# A nanobody against a PRC-barrel domain protein

The target was a PRC-barrel domain-containing protein from the DPANN group.

Target sequence: MYKLSDVYGKRIFDQHSNFIGTARDVLIDPAEKRIKFLLKEDPMSILGRDRVEAKKFIKENFIPFEKVIAIGDIIILKE

Starting nanobody, numbered sequentially: DVQLVESGGGLVQPGGSLRLSCAASESNFKNYLMAWYRQGPGEQRELVAVIFTNDKTHYADSVKGRFTISRDNAKNMVYLLMSNLRPEDTAVYYCNRDEGGPWGQGTQVTVSS

All structures and binding outcomes here were computed, not measured.

## CDR2 and its neighbours

The first candidate carried the nanobody swap F52->Y, and its predicted affinity was far below that of the parent sequence. F52 had rested against target Q15, H16, S17 and I76. Tyrosine kept those partners and reached target F13, but binder T53 lost its packing against target Q15. Accommodating the hydroxyl may have disturbed the loop.

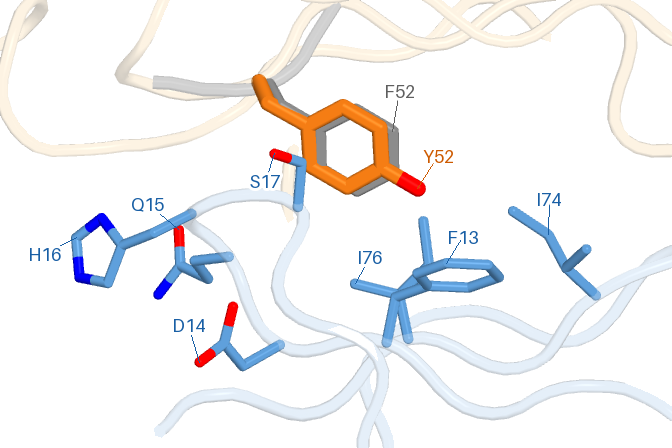
F52->Y near target F13, Q15–S17 and I76, with the old side chain gray, the new one orange and target residues blue. Each close-up shows one of several predicted models, with close polar atoms joined by dashes; the text follows the consensus of the predictions, so the two can differ.

Set against the parent sequence, V50->I with H58->V came out far behind in predicted affinity. V50 had touched target I76, and H58 target I74. Although aliphatic side chains generally suit isoleucines, this candidate had no reliable pose to show what went wrong.

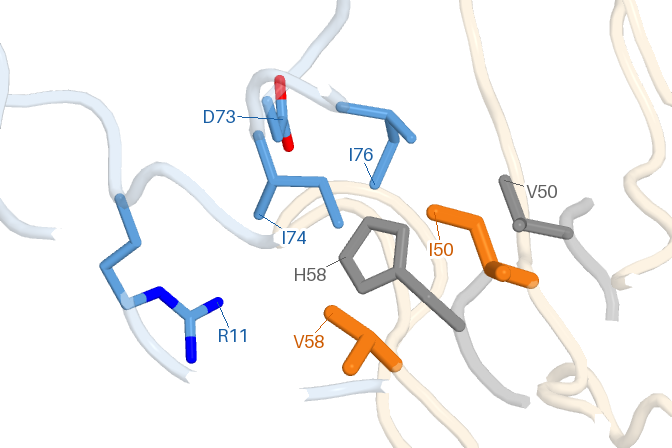
V50->I and H58->V near target R11, D73, I74 and I76.

K56->Y with H58->V was predicted to be strongly unfavorable for binding. The original residues had leaned on target S17 and I74, respectively; their replacements could not be placed with confidence. H58->V was common to two losses but was never tested alone.

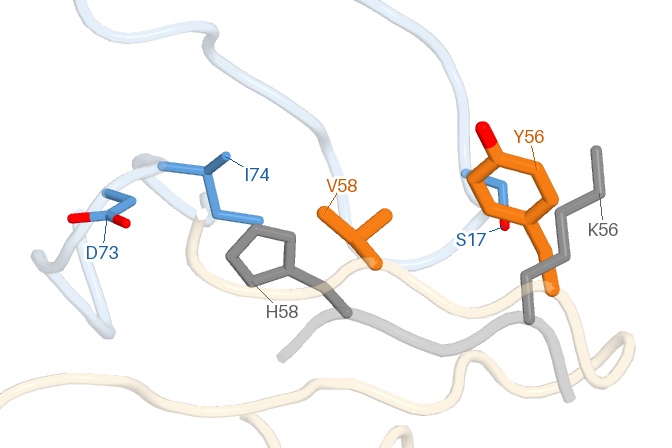
K56->Y and H58->V beside target S17, D73 and I74.

With L33->I and V50->L, the modelled interaction was heavily disfavored. L33, in CDR1, had contacted target Q15, I69 and I76, sharing the last with V50. No dependable pose emerged, but since both swaps preserved hydrophobicity, shape may have been the problem.

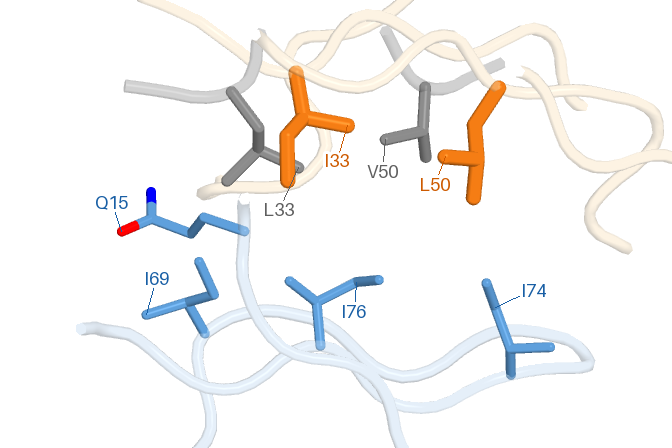
L33->I and V50->L near target Q15, I69, I74 and I76.

The candidate combining N54->L and Y59->R had much lower computed affinity than the parent sequence. N54 had hydrogen-bonded to target S17 and the H16 backbone, while binder Y59 only grazed target D73. Neither replacement held a steady contact. Leucine's side chain cannot hydrogen-bond, a plausible cost, though the arginine may also have contributed.

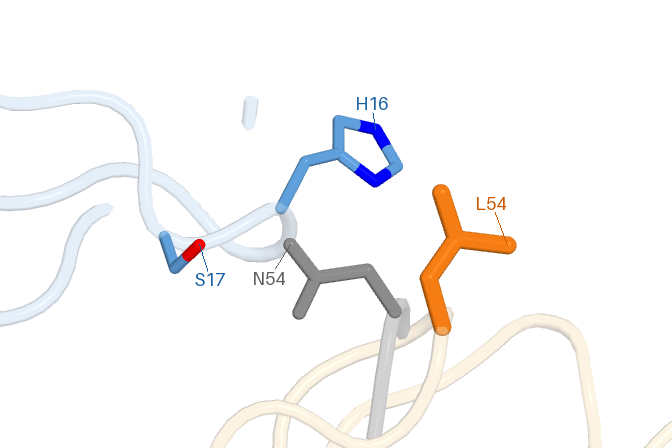
N54->L beside target H16 and S17.

The predicted affinity of F52->L fell far behind that of the parent sequence. Leucine kept the hydrophobic character, yet the complex was left uncertain. Perhaps target Q15–S17 and I76 needed the broad, flat face of the ring.

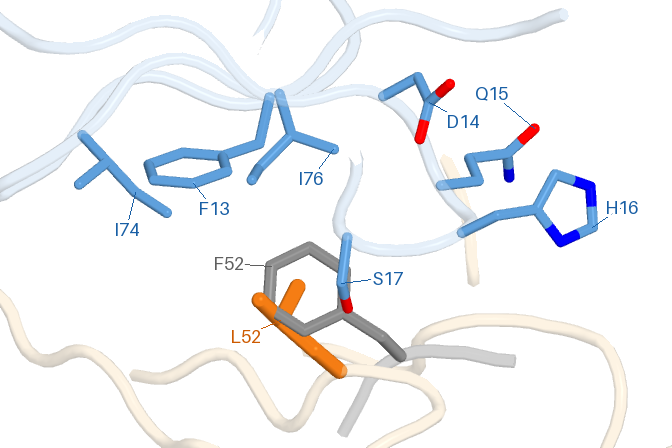
F52->L among target F13–S17, I74 and I76.

## The CDR2 and CDR3 contact patches

Together, T53->S and E99->L were computed to be very unfavorable for binding. T53 had packed against and hydrogen-bonded to target Q15 and H16. E99 had bonded to target Y2 and the I69 and I71 backbone. The swaps removed a methyl and a carboxylate, but no trustworthy pose resulted, and their effects could not be separated.

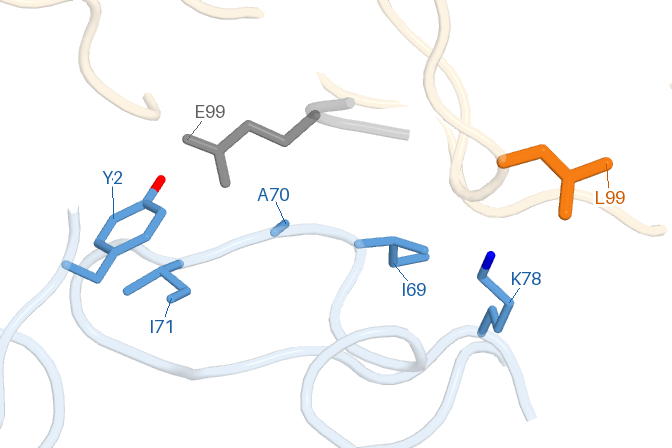
E99->L laid onto the parent's pose, near target Y2, I69–I71 and K78.

Under F52->S, the predicted interaction was sharply disfavored. The nanobody found no convincing placement, presumably because a small polar side chain could not cover target Q15–S17 and I76 as the ring had.

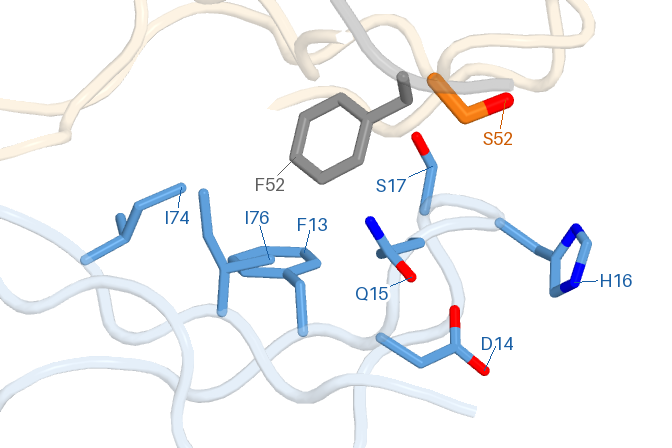
F52->S near target F13–S17, I74 and I76.

For F52->G, modelled affinity was far lower than for the parent sequence. The nanobody adopted a different pose, in which glycine merely brushed target Q15, H16 and S17 and no longer reached I76. This suggested that the ring helped set the binding orientation.

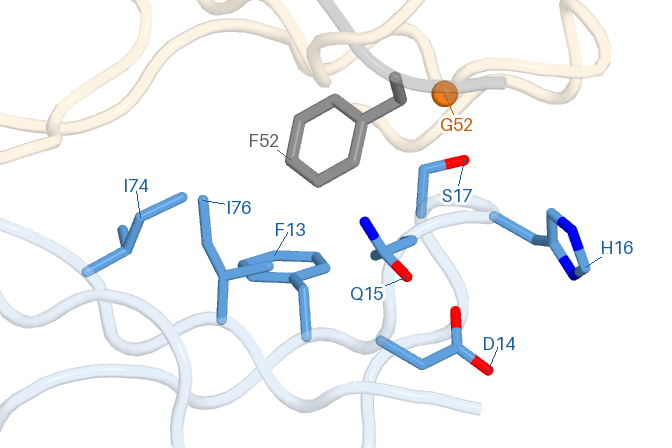
F52->G with target F13–S17, I74 and I76.

E99->P came out behind the parent sequence in predicted affinity. The pose changed, taking residue 99 from target Y2 and I69–I71 to target F13, S17 and I74. Proline restricts the backbone and lacks an amide hydrogen, so it may have been incompatible with the main-chain pairing to target I69.

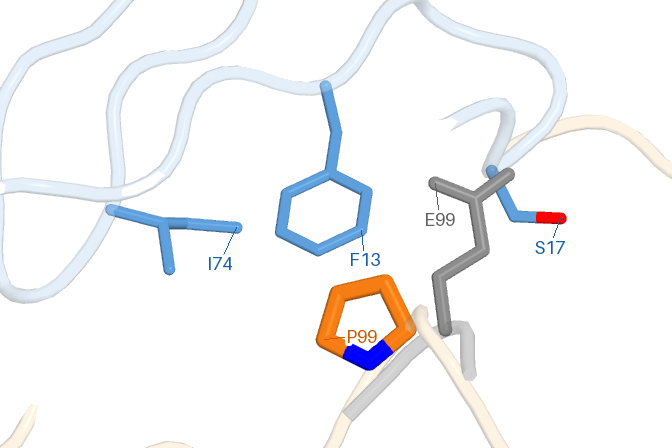
E99->P near target F13, S17 and I74, with the old binder laid onto the new pose.

Pairing L33->F with F52->Y was predicted to be highly unfavorable for binding. Both original residues had touched target Q15 and I76, so enlarging both could have caused crowding, though no reliable structure showed this. F52->Y had already been costly alone, leaving the part played by L33->F unclear.

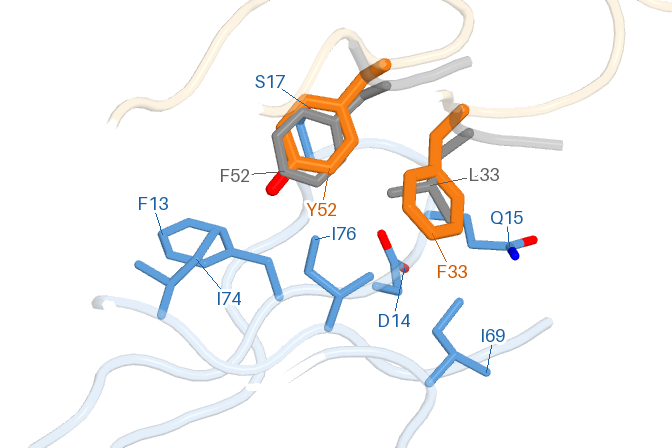
L33->F and F52->Y near target F13, Q15, I69 and I76.

With E99->R, the modelled interaction was favored, and this candidate became the parent sequence. Arginine gave up glutamate's contacts with target Y2, A70 and I71 but retained the main-chain bond to I69. It hydrogen-bonded to the backbone of target F65 and V68 and lay against both, as well as I69. Its long side chain probably suited this patch by offering a stem for packing and donors for backbone carbonyls.

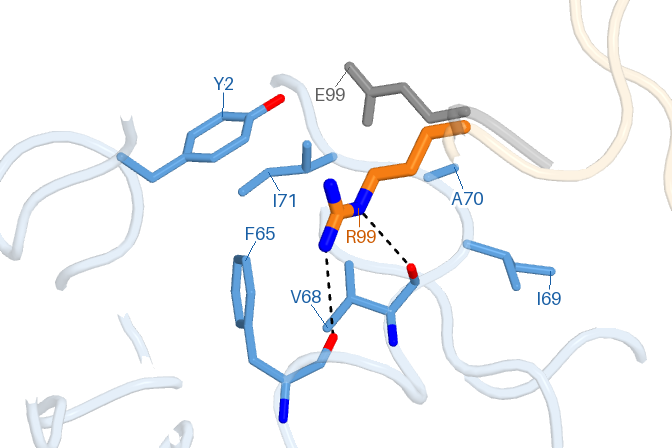
E99->R among target Y2, F65 and V68–I71.

## Around target Q15 and I69

Adding L33->W and N54->E gave lower predicted affinity than the new parent sequence. Tryptophan reached target A70, but residue 33 lost its backbone bond to target Q15, as T53 lost one of its own bonds there. E54 kept neither of asparagine's bonds to target H16 and S17. New contacts, including binder H58 with target D73, apparently did not compensate.

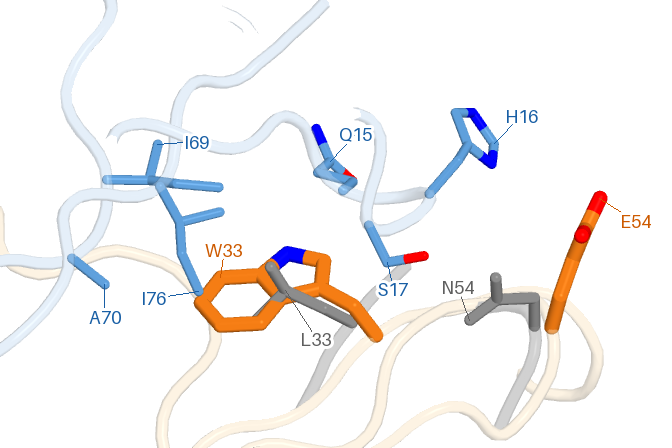
L33->W and N54->E near target Q15–S17, I69, A70 and I76.

N54->S came out about even with the parent sequence in computed affinity and was not carried forward. Serine reproduced both hydrogen bonds, to target S17 and the H16 backbone, suggesting that these mattered more than which small polar residue supplied them.

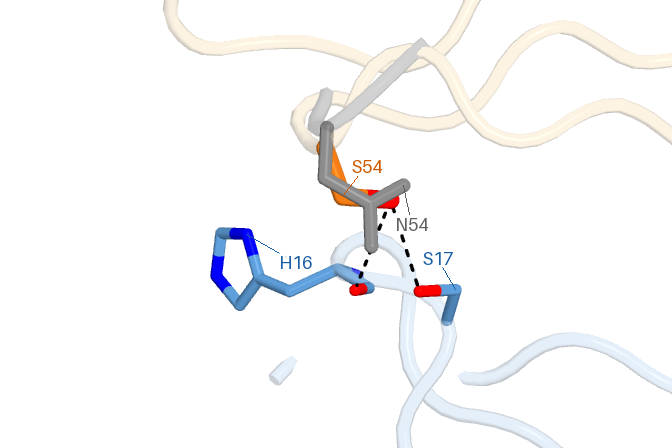
N54->S beside target H16 and S17.

L33->A with G100->K was predicted to be favorable for binding, and both joined R99 in the parent sequence. Alanine kept the backbone bond and packing with target Q15 while relinquishing I69 and I76. Lysine hydrogen-bonded to the target E66 backbone, where glycine had made no lasting contact. Meanwhile, target D73 gained a bond to binder H58 and parted from binder D61, removing both a backbone bond and a close pair of negative charges. Either swap, or both, could have produced the gain.

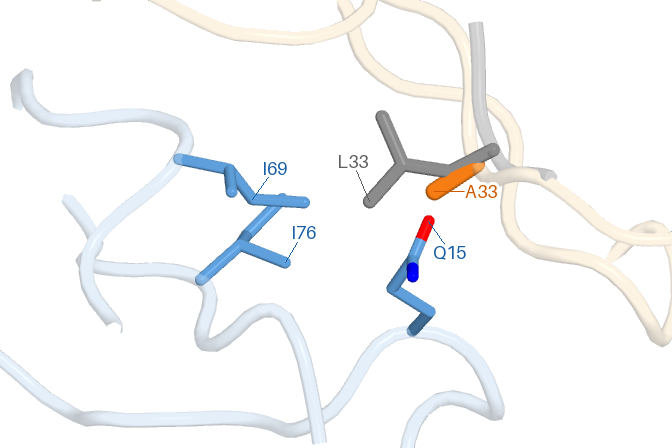
L33->A near target Q15, I69 and I76.

Under F52->N, the predicted interaction was strongly disfavored. In this parent, the ring had contacted target F13, Q15–S17 and I76. Asparagine yielded no credible pose, consistent with a site that needed phenylalanine's particular size and nonpolar face.

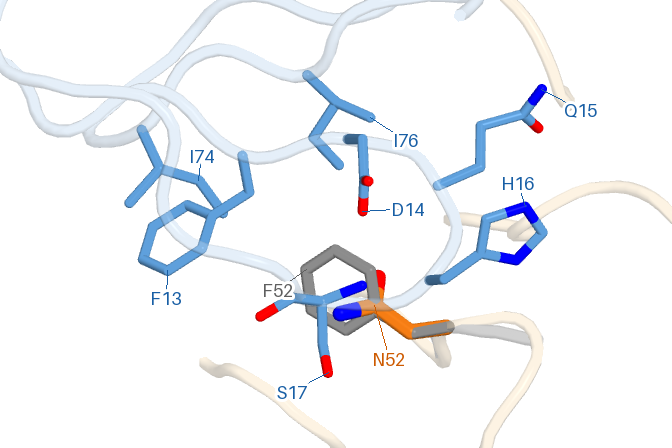
F52->N laid onto the parent's pose, near target F13–S17, I74 and I76.

The candidate with T53->S and D98->Y had far lower modelled affinity than the parent sequence. T53 had engaged target Q15 and H16, and binder D98 had rested on target I69. The new arrangement was too uncertain to interpret. Threonine's methyl may have mattered, but T53->S never appeared alone.

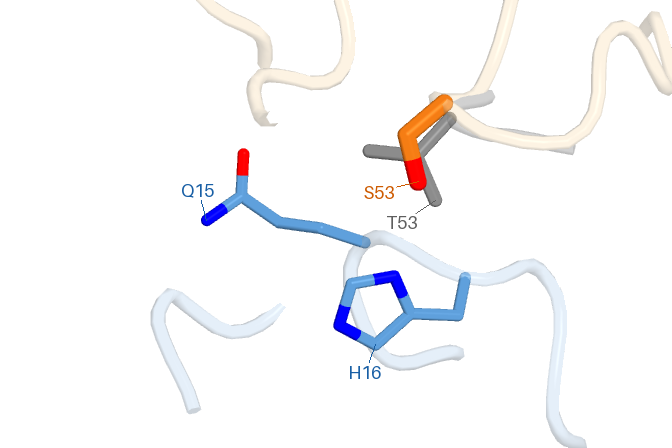
T53->S laid onto the parent's pose, beside target Q15 and H16.

Set against the parent sequence, N31->F with R99->F came out far behind in predicted affinity. N31 had only skimmed target Q15, whereas R99 had bonded to the target F65 and V68 backbone. A phenyl ring could not supply those bonds, a possible explanation, although the pose was unresolved and N31->F might have shared the blame.

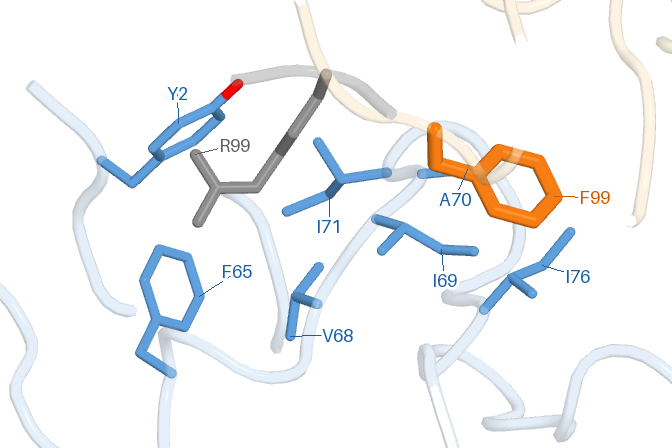
R99->F laid onto the parent's pose, near target Y2, F65 and V68–I71.

## The whole interface

The best design carried L33->A, E99->R and G100->K. Its interface was confidently modelled, and its predicted binding was far better than the starting nanobody's.

Final sequence: DVQLVESGGGLVQPGGSLRLSCAASESNFKNYAMAWYRQGPGEQRELVAVIFTNDKTHYADSVKGRFTISRDNAKNMVYLLMSNLRPEDTAVYYCNRDRKGPWGQGTQVTVSS

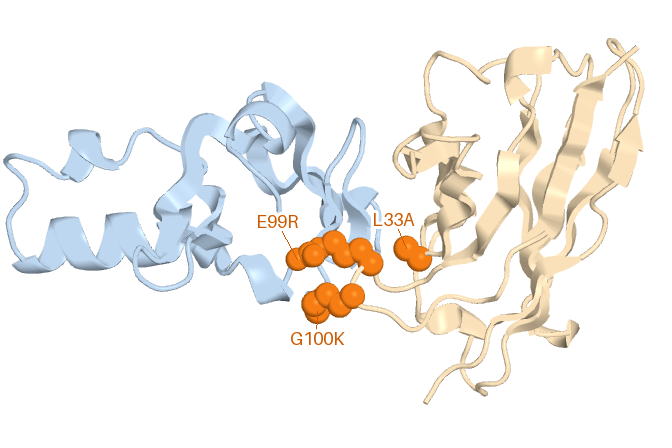
The final complex, with the target pale blue, the binder pale orange and the side chains from L33->A, E99->R and G100->K as orange spheres.

Against target Q15–S17, the predictions favored a binder with phenylalanine at 52, threonine retained at 53, and a small hydrogen-bonding residue, asparagine or serine, at 54. Along target F65–I69, they favored long side chains that donate hydrogen bonds to the backbone: arginine at 99, with its main-chain pairing intact, and lysine at 100, which was tested only alongside alanine at 33. Binder V50 and H58 supplied supporting contacts with target I76 and D73–I74, respectively.

The predictions argued most firmly against replacing F52, even with tyrosine or leucine, and also against proline at 99. On the weaker evidence of paired swaps, they discouraged leucine or phenylalanine at 99, aromatic bulk at 33, leucine or glutamate at 54, and changes to V50, T53 or H58.